# Reading the interface between a minibinder and a bacterial START domain protein

The target is a bacterial START domain-containing protein: MRAMLCGLLLFSIVTSAQPADWQLYKADDVTTVEYRRSDAQLLQIRAVTEADSKISAFLHLLEDTASISNWVANSEKAELLAKPDGNTHLVHTYFSAPWPVSKRDMVTQSVWQQDAASGVLTLLISDMGEHFPPVNGYVRMQQVQGQWTLTPLGNGRIKIAYQGQADPAGKLPRFIADKVALKATLSTFKQLSQLLAQYQKPYSGISE

The starting design is a helical minibinder of 76 residues: SEVERLLKEARKEVKEELKKYKKGKIDEEEFKEILFKIFSKYEKSPKFRERIDDWREEKEGGRPVGFLQEIIREAE

This is the structural model for those sequences.
């Protein structure tokens, strides 16, 4: 029955809750932001840009949590809670929101590694928010997942790619939450490429 | 049109709840939850979502919450 329904539904979309194809939000000369809806009905966003930068600069930028509001759109502050080892960050991030939308926060673990052969850096973000007490005045985001991929292109350039999703939680209408996330992603990527110039120094354990 | 009718209904509902909030009959968190519930009723309408997206890009320079703020301001 189900195999036949899947086969017959090649002319119907009903049997599969698979993600839709990626849809374009916006693109310019070097930056592209796309989105889709996951099987779990979360908004998934991916973005890519290129920059004149070393990979090390990205890790320094992430570690400089005092400067988060300079590049992560809608961020108020971030706190580096722990560096358990040389490739892991635990970060508490606080986001502003214009009334009537409530402020959000998230607690995330980032773990990175660099592939020795390709030089590609992969950084995986996972949600740690359930392990930390709520903060008054903030809605704790849920199901935060993300991946950054930084690829050497040669001649001092890198490709910076991101894919992620999160449940903004609370009762925020989905179509508002989606637009907030998409606009924030585009803004963040534009600021990221500009700010990396200030972080061009070696990072321990990174080959470039 | 159906979209304009839905917007008119949403404005009316917001106005009624805003009066309760201003009179202290509901608190700010209750008002926010009711406000979001009002707009979530129309989320299934692709044309409503498209119209709200176009309105925000036109009126607020692409700021995502601008249409909520404008509806509240109009209800005052």
């Amino acid at each position: 029955m189900r195999a036949m329904l899947c086969g017959l539904l090649l002319f119907s979309i009903v049997t599969s809750a698979q993600p839709a194809d990626w849809q374009l939000y916006k693109a310019d000369d070097v930056t592209t932001v796309e989105y889709r809806r996951s099987d779990a009905q979360l908004l998934q966003i991916r973005a890519v840009t290129e920059a004149d930068s070393k990979i090390s600069a990205f890790l320094h930028l992430l570690e400089d949590t005092a400067s988060i509001s300079n590049w992560v759109a809608n961020s108020e502050k971030a706190e580096l809670l722990a560096k358990p080892d040389g490739n892991t960050h635990l970060v508490h991030t606080y986001f502003s929101a214009p009334w009537p939308v409530s402020k959000r926060d998230m607690v995330t673990q980032s773990v990175w590694q660099q592939d020795a052969a390709s030089g590609v850096l992969t950084l995986l973000i996972s949600d740690m928010g359930e392990h930390f007490p709520p903060v008054n005045g903030y809605v704790r985001m849920q199901q935060v997942q993300g991946q950054w991929t930084l690829t050497p292109l040669g001649n001092g350039r890198i490709k910076i790619a991101y894919q992620g999703q999160a449940d903004p939680a609370g009762k925020l209408p989905r179509f508002i939450a989606d637009k907030v996330a998409l606009k924030a992603t585009l803004s963040t990527f534009k600021q990221l490429s500009q700010l990396l110039a200030q972080y061009q120094k070696p990072y321990s354990g990174i080959s470039e | 049109s159906e979209v304009e009718r839905l917007l008119k209904e949403a404005r009316k509902e917001v106005k009624e709840e805003l009066k309760k909030y201003k009179k202290g009959k509901i608190d700010e968190e209750e008002f926010k939850e009711i406000l979001f519930k009002i707009f979530s009723k129309y989320e299934k309408s692709p044309k409503f979502r498209e119209r709200i997206d176009d309105w925000r890009e036109e009126k607020e320079g692409g700021r995502p919450v601008g249409f909520l703020q404008e509806i509240i301001r109009e209800a005052e």

The site combines two stretches of the target. One is a hydrophobic loop running from Pro98 through Trp99 and Pro100 to Val101. The other leads from Lys171 and Pro173 into a helix bearing the nonpolar Phe175, Ile176 and Val180 and the positively charged Arg174, Lys179 and Lys183. The binder meets them with its second, third and fourth helices and a connecting loop.

Every structure and binding outcome here is a computational prediction, not a measurement. Each round alters the parent sequence, meaning the best design so far.

## Round 1: Gln69 to Phe

Gln69, in the binder's fourth helix, hydrogen-bonds to the backbone of target Trp99. What happens with an aromatic ring in its place?

Result: The variant is inferior by the score and is set aside. It has no reliable modelled pose, but Phe cannot supply that side-chain hydrogen bond, a plausible cost.

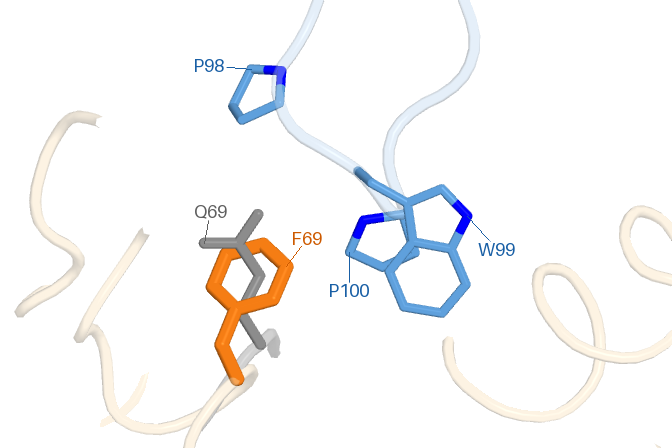
Gln69 to Phe beside target Pro98, Trp99 and Pro100, with the old side chain gray, the new one orange and target residues blue. In every panel, a dashed line is a polar contact in that particular model; the text counts only contacts that most of the models share.

## Round 2: Phe48 to Trp

Binder Phe48, in the third helix, makes no lasting contact with the target. Does a larger ring matter here?

Result: Predicted binding is about the same, and the parent sequence stays. Trp48 only grazes target Phe175, while binder Phe67 loses contact with that ring.

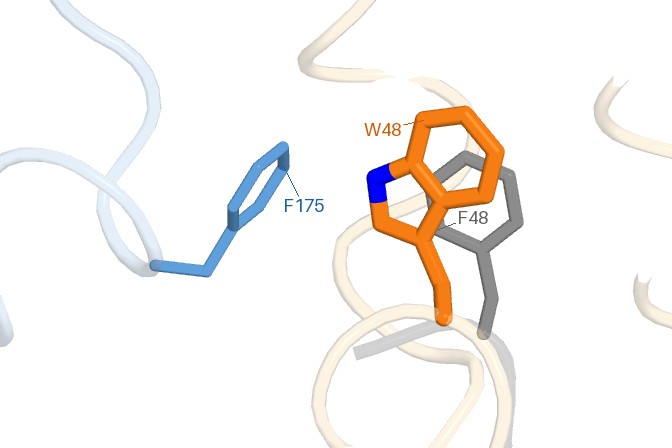
Phe48 to Trp near target Phe175.

## Round 3: Ser40 to Met and Phe67 to Asn

In the binder, second-helix Ser40 brushes target Lys171 and Pro173, while fourth-helix Phe67 rests against target Phe175 and Ile176. How do these changes fare together?

Result: The pair is predicted to destabilize the complex severely and is dropped. No dependable pose emerges. Met may crowd the target loop, or Asn may weaken hydrophobic packing, but their effects cannot be separated.

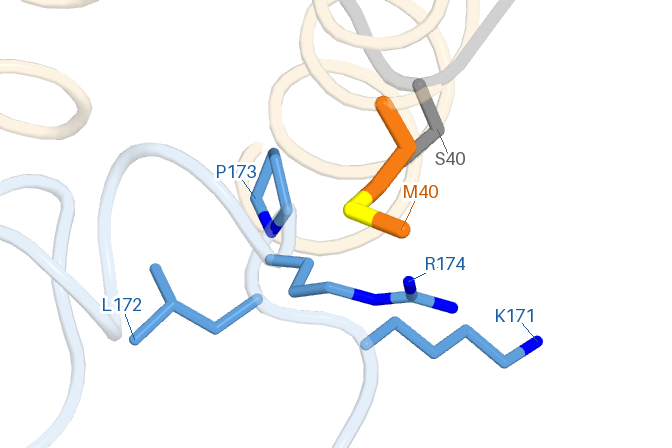
Ser40 to Met, overlaid on the earlier pose, with target Lys171 through Arg174.

## Round 4: Lys32 to Gly

Lys32, in the binder's second helix, lies against target Trp99 and Pro100. What follows from removing its side chain?

Result: This variant underperforms badly in silico and is discarded. Its placement is uncertain. Gly probably costs both the packing from lysine's hydrocarbon stem and some helix stability.

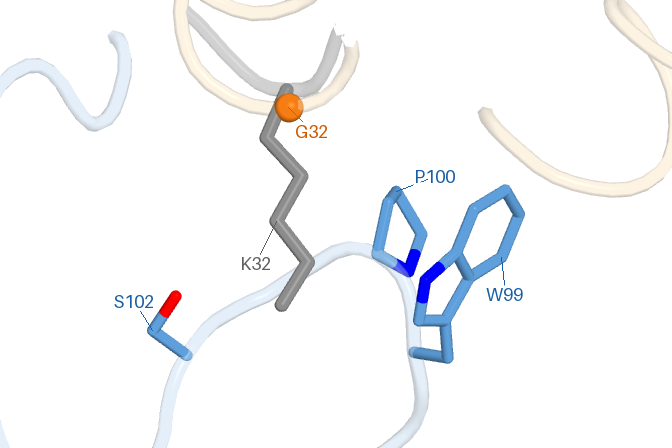
Lys32 to Gly, overlaid on the earlier pose, with target Trp99, Pro100 and Ser102.

## Round 5: Gly62 to Glu

Gly62, in the binder's loop, hydrogen-bonds through its backbone to target Lys183. What does an acidic side chain do here?

Result: The change is predicted to boost binding greatly and enters the parent sequence. The backbone bond persists. Elsewhere, binder Phe39 and Glu43 gain contact with target Pro173, and Glu43 bonds to the backbone of target Ile176, while binder Phe67 leaves Phe175. Glu62 forms no salt bridge, so it may act by restraining the loop or by complementing the site's positive charge from a distance.

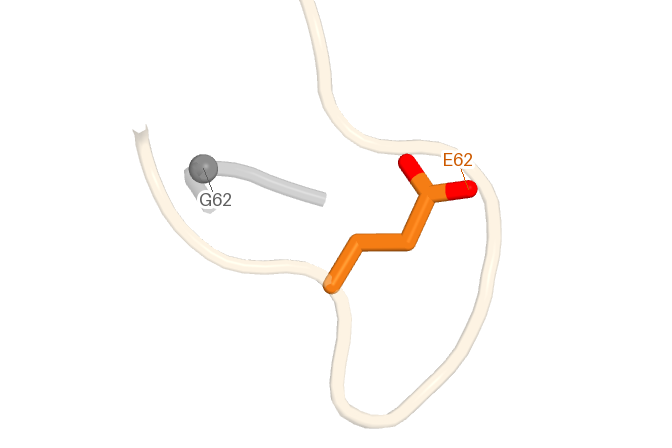
Gly62 to Glu, with the old binder overlaid on the new pose and no target residue near enough to draw.

## Round 6: Pro64 to Asn

Pro64 begins the binder's fourth helix and touches target Lys179 and Val180. How does a more flexible, polar residue compare?

Result: It is far inferior by the score, so Pro stays. Asn64 holds no steady contact, and the binder shifts, losing the contacts of its Phe39 and Glu43 with target Pro173. Proline's compact, rigid ring probably helps seat the helix.

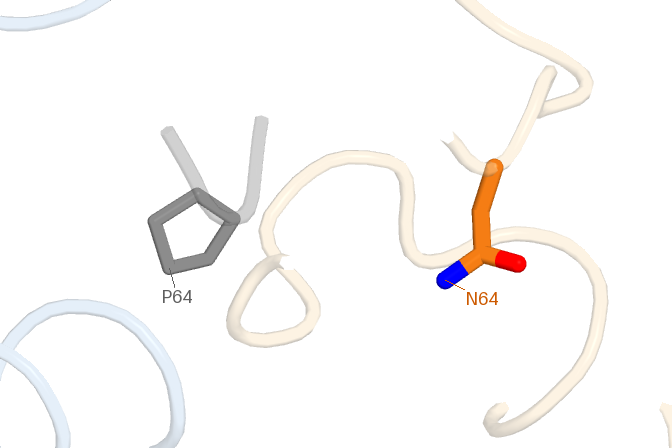
Pro64 to Asn, with the old binder overlaid on the new pose and no target residue within drawing range.

## Round 7: Arg63 to His

Binder Arg63 reaches from the loop to target Pro98. What is the effect of a shorter, mostly neutral side chain?

Result: The variant strongly outperforms the parent sequence in silico and replaces it. His63 touches both Pro98 and Val180 of the target. Binder Arg56 gains a hydrogen bond to target Tyr25 and contact with Lys179, and binder Glu60 forms a salt bridge with target Lys26. Shedding a long, positive side chain may let the loop settle against this lysine-rich surface.

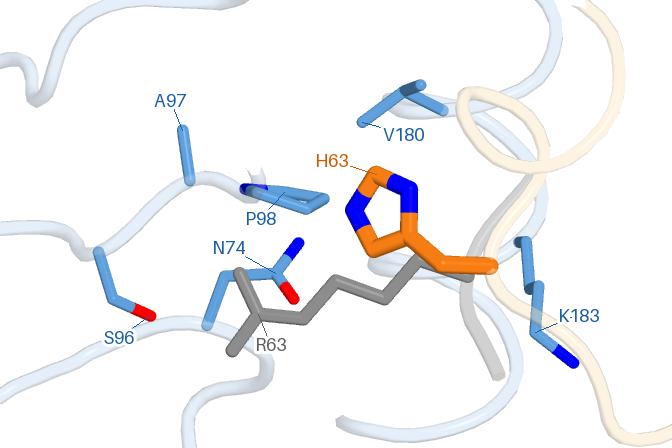
Arg63 to His among target residues including Asn74, Pro98, Val180 and Lys183.

## Round 8: Gln69 to Met

Binder Gln69 still bonds to the backbone of target Trp99. How does a nonpolar side chain of similar length fare?

Result: Met is predicted to diminish binding and is not kept. It lies against Trp99 without the hydrogen bond, and binder Phe67 loses touch with target Ile176. Together with round 1, this suggests that the polar bond is worth more than hydrophobic contact here.

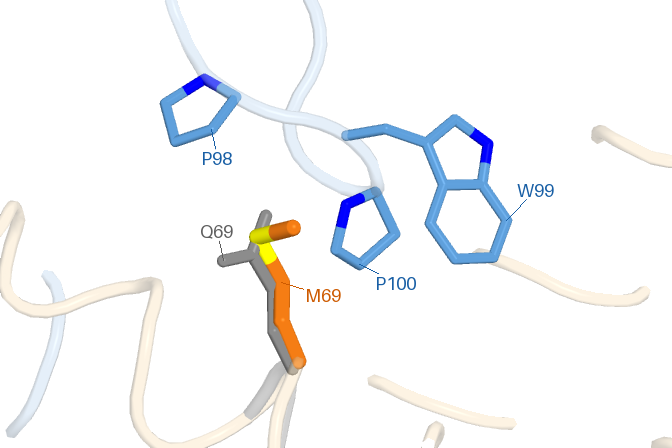
Gln69 to Met beside target Pro98, Trp99 and Pro100.

## Round 9: Glu43 to Asp

Glu43, in the binder's second helix, touches target Pro173 and Phe175 and hydrogen-bonds to the backbone of Arg174, Phe175 and Ile176. What if the same charge sits on a shorter stem?

Result: Asp is predicted to destabilize the complex markedly, so Glu remains. Asp43 keeps the bonds to Arg174 and Phe175 but misses Ile176, and contacts along the binder's third helix rearrange. Glu seems to have the reach to cap the target helix, accepting bonds from the exposed backbone NH groups at its start.

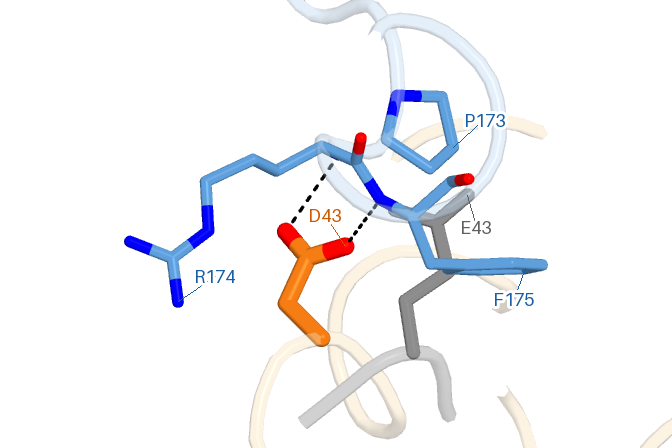
Glu43 to Asp, with the old binder overlaid on the new pose, near target Pro173, Arg174 and Phe175.

## Round 10: Lys22 to Arg

Lys22, in the binder's first helix, has no stable target contact. Does exchanging one positive residue for another register?

Result: The two are level by the score, and Lys stays. Arg22 likewise does not engage the target, which probably explains the tie.

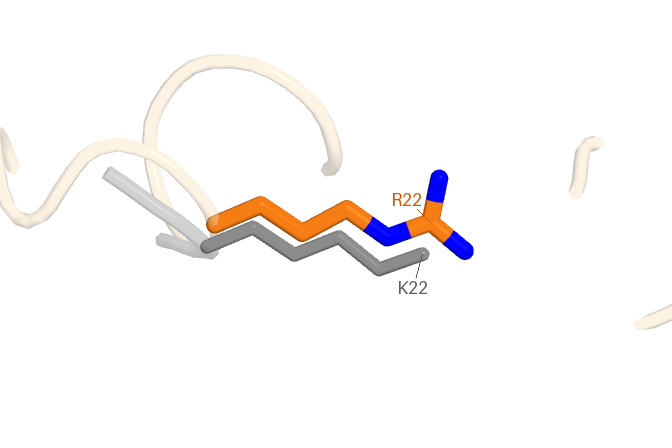
Lys22 to Arg, with no target residue close enough to show.

## Round 11: Phe31 to Val

Phe31, in the binder's second helix, presses against target Trp99. What comes of a smaller hydrophobic residue?

Result: In silico, Val underperforms by a wide margin and is rejected. It no longer holds Trp99, and distant hydrogen bonds vanish, including that from binder Glu43 to target Ile176. The larger ring may steady the whole interface, and branched Val also tends to suit helices less well.

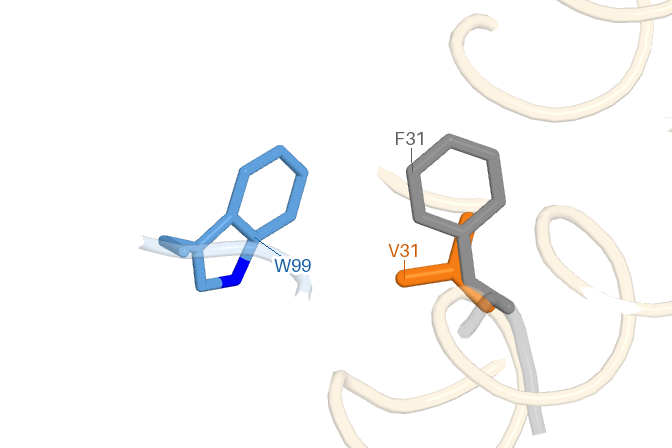
Phe31 to Val beside target Trp99.

## Round 12: Arg56 to Leu and Leu68 to Tyr

Arg56, in the binder's third helix, bonds to target Tyr25 and lies against the similarly charged Lys179. Binder Leu68, in the fourth helix, touches target Ile176. What do the two changes do jointly?

Result: The pair is superior by the score, and both join the parent sequence. Leu56 gives up the Tyr25 bond but still meets Lys179, while Tyr68 spans target Pro173 and Ile176. Reduced charge repulsion, broader packing or both could be responsible, as neither change is tested alone.

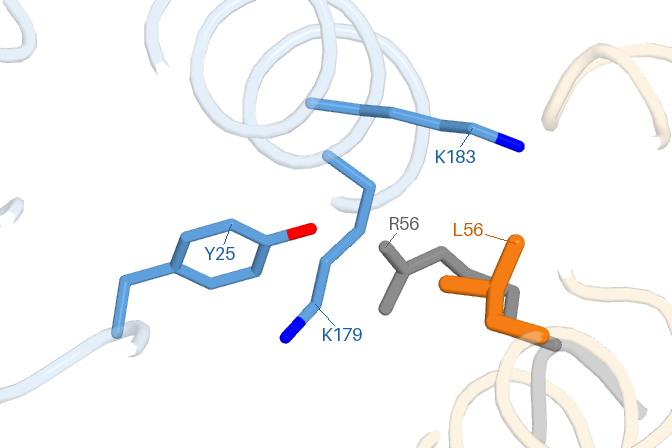
Arg56 to Leu with target Tyr25, Lys179 and Lys183.

## Round 13: Arg49 to Gln

Arg49, in the binder's third helix, leans on target Phe175. Does its charge matter?

Result: Predicted binding hardly moves, and Arg is retained. Gln49 also meets Phe175, suggesting that this contact needs no positive charge.

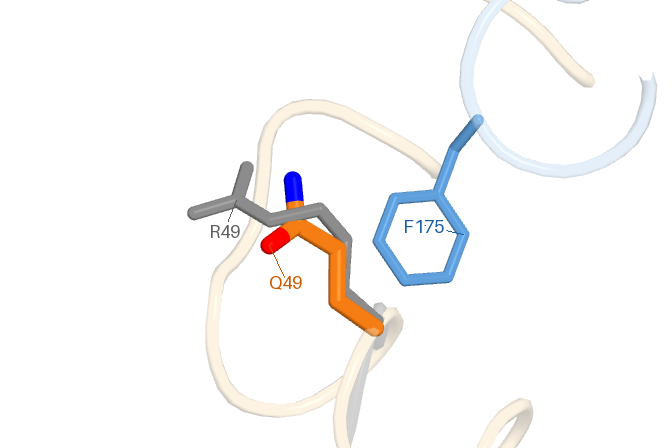
Arg49 to Gln beside target Phe175.

## Round 14: Glu43 to Arg

Binder Glu43 continues to bond to the target backbone from Arg174 to Ile176. What does reversing its charge do?

Result: The reversal is predicted to diminish binding sharply and is dropped. Arg43 touches target Phe175 but makes none of those bonds. As a positive hydrogen-bond donor, it is probably mismatched with the NH groups at the start of a helix.

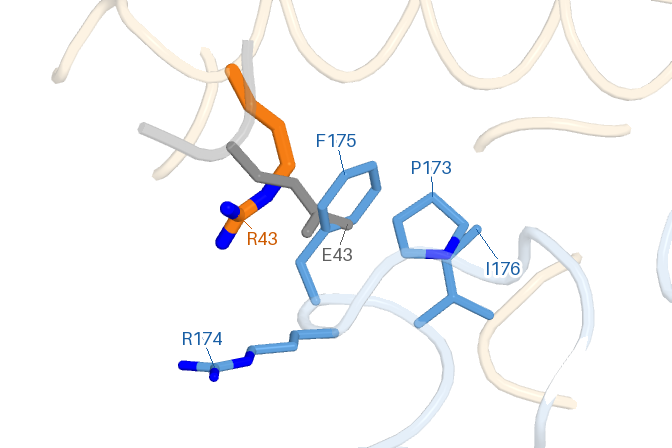
Glu43 to Arg with target Pro173 through Ile176.

## Round 15: Lys44 to Glu

The next binder residue, Lys44, has no persistent target contact. How does a charge reversal play out here?

Result: The variant ties with the parent sequence in silico and is not adopted. Glu44 also finds no target partner, so charge seems to matter little at this position.

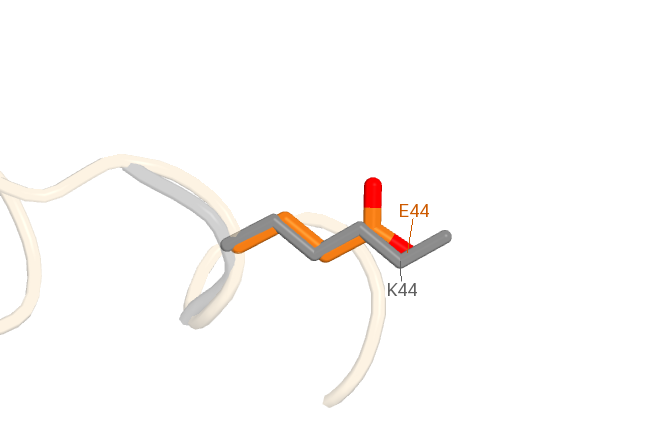
Lys44 to Glu, with no target residue near enough to appear.

## Round 16: Phe36 to Met and Gly61 to Asp

Phe36, in the binder's second helix, bridges target Pro100, Val101, Lys171, Leu172 and Pro173. Gly61, in the binder's loop, skims target Lys183. What happens when both change?

Result: The pair is comparable by the score, and the parent sequence stands. Met36 reaches the same residues, and Asp61 still only skims Lys183. Flexible, hydrophobic Met appears able to stand in for the ring, although the two changes could offset each other.

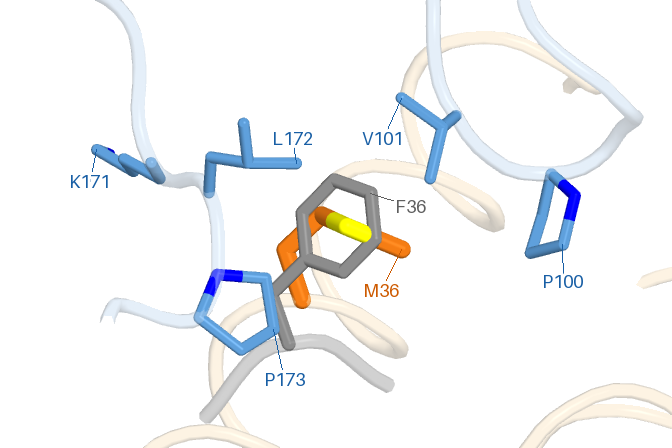
Phe36 to Met among target Pro100, Val101, Lys171, Leu172 and Pro173.

## Round 17: His63 to Gln

Binder His63 sits against target Pro98 and Val180. How does an amide compare with its ring?

Result: Predicted stability is essentially unchanged, and His stays. Gln63 trades that packing for a hydrogen bond to target Asn74. The gain in round 7 may therefore owe more to removing Arg than to anything unique to His.

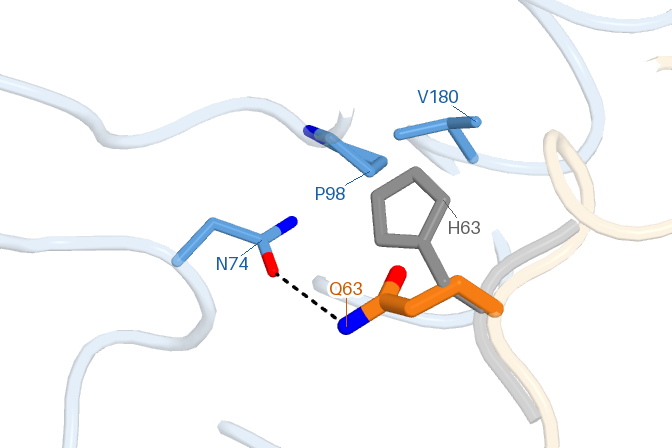
His63 to Gln with target Asn74, Pro98 and Val180.

## Round 18: Pro64 to Trp

Binder Pro64 now nestles among target Ile176, Lys179, Val180 and Lys183. What does a large aromatic residue do in this spot?

Result: Trp is far inferior by the score and is discarded. It touches target Val101, Ile176, Ala177 and Val180, but binder Glu60 and Glu62 lose their backbone bonds to target Lys183. Its bulk may displace the loop and, like Asn, it lacks proline's backbone constraint.

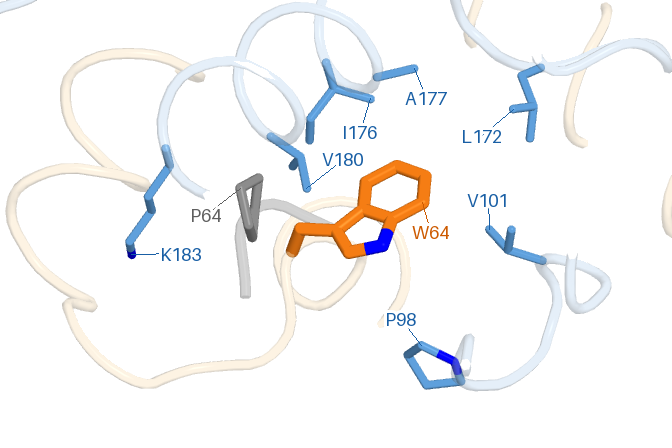
Pro64 to Trp among target residues including Val101, Ile176, Ala177, Val180 and Lys183.

## What the predictions favor

The best design is the variant from round 12, far superior to the start by the score. It carries Arg56 to Leu, Gly62 to Glu, Arg63 to His and Leu68 to Tyr.

Its sequence is: SEVERLLKEARKEVKEELKKYKKGKIDEEEFKEILFKIFSKYEKSPKFRERIDDWLEEKEGEHPVGFYQEIIREAE

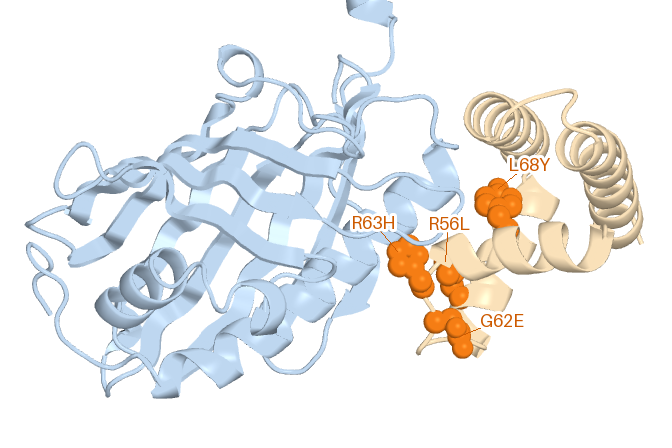
The whole final complex, with the target pale blue, the binder pale orange and the side chains that differ from the start as orange spheres.

Around target Trp99 and Pro100, the predictions favor a large ring at binder position 31, a side chain with a long hydrocarbon stem at 32 and a hydrogen-bonding Gln at 69. A hydrophobic residue at 36, Phe or possibly Met, links the two halves of the site.

At the target helix, they favor binder Glu43 as a cap and compact Pro64 against the flank, with Leu56 and Tyr68 supported as a pair. In the binder's loop, they prefer Glu to Gly at 62 and a largely neutral His or Gln at 63. Positions 22, 44, 48 and 49 tolerate the changes tried.

The predictions argue against trimming the side chains at binder positions 31 and 32, shortening Glu43 or reversing its charge, replacing Pro64, keeping Arg at 63, making 69 nonpolar, and combining Met40 with Asn67.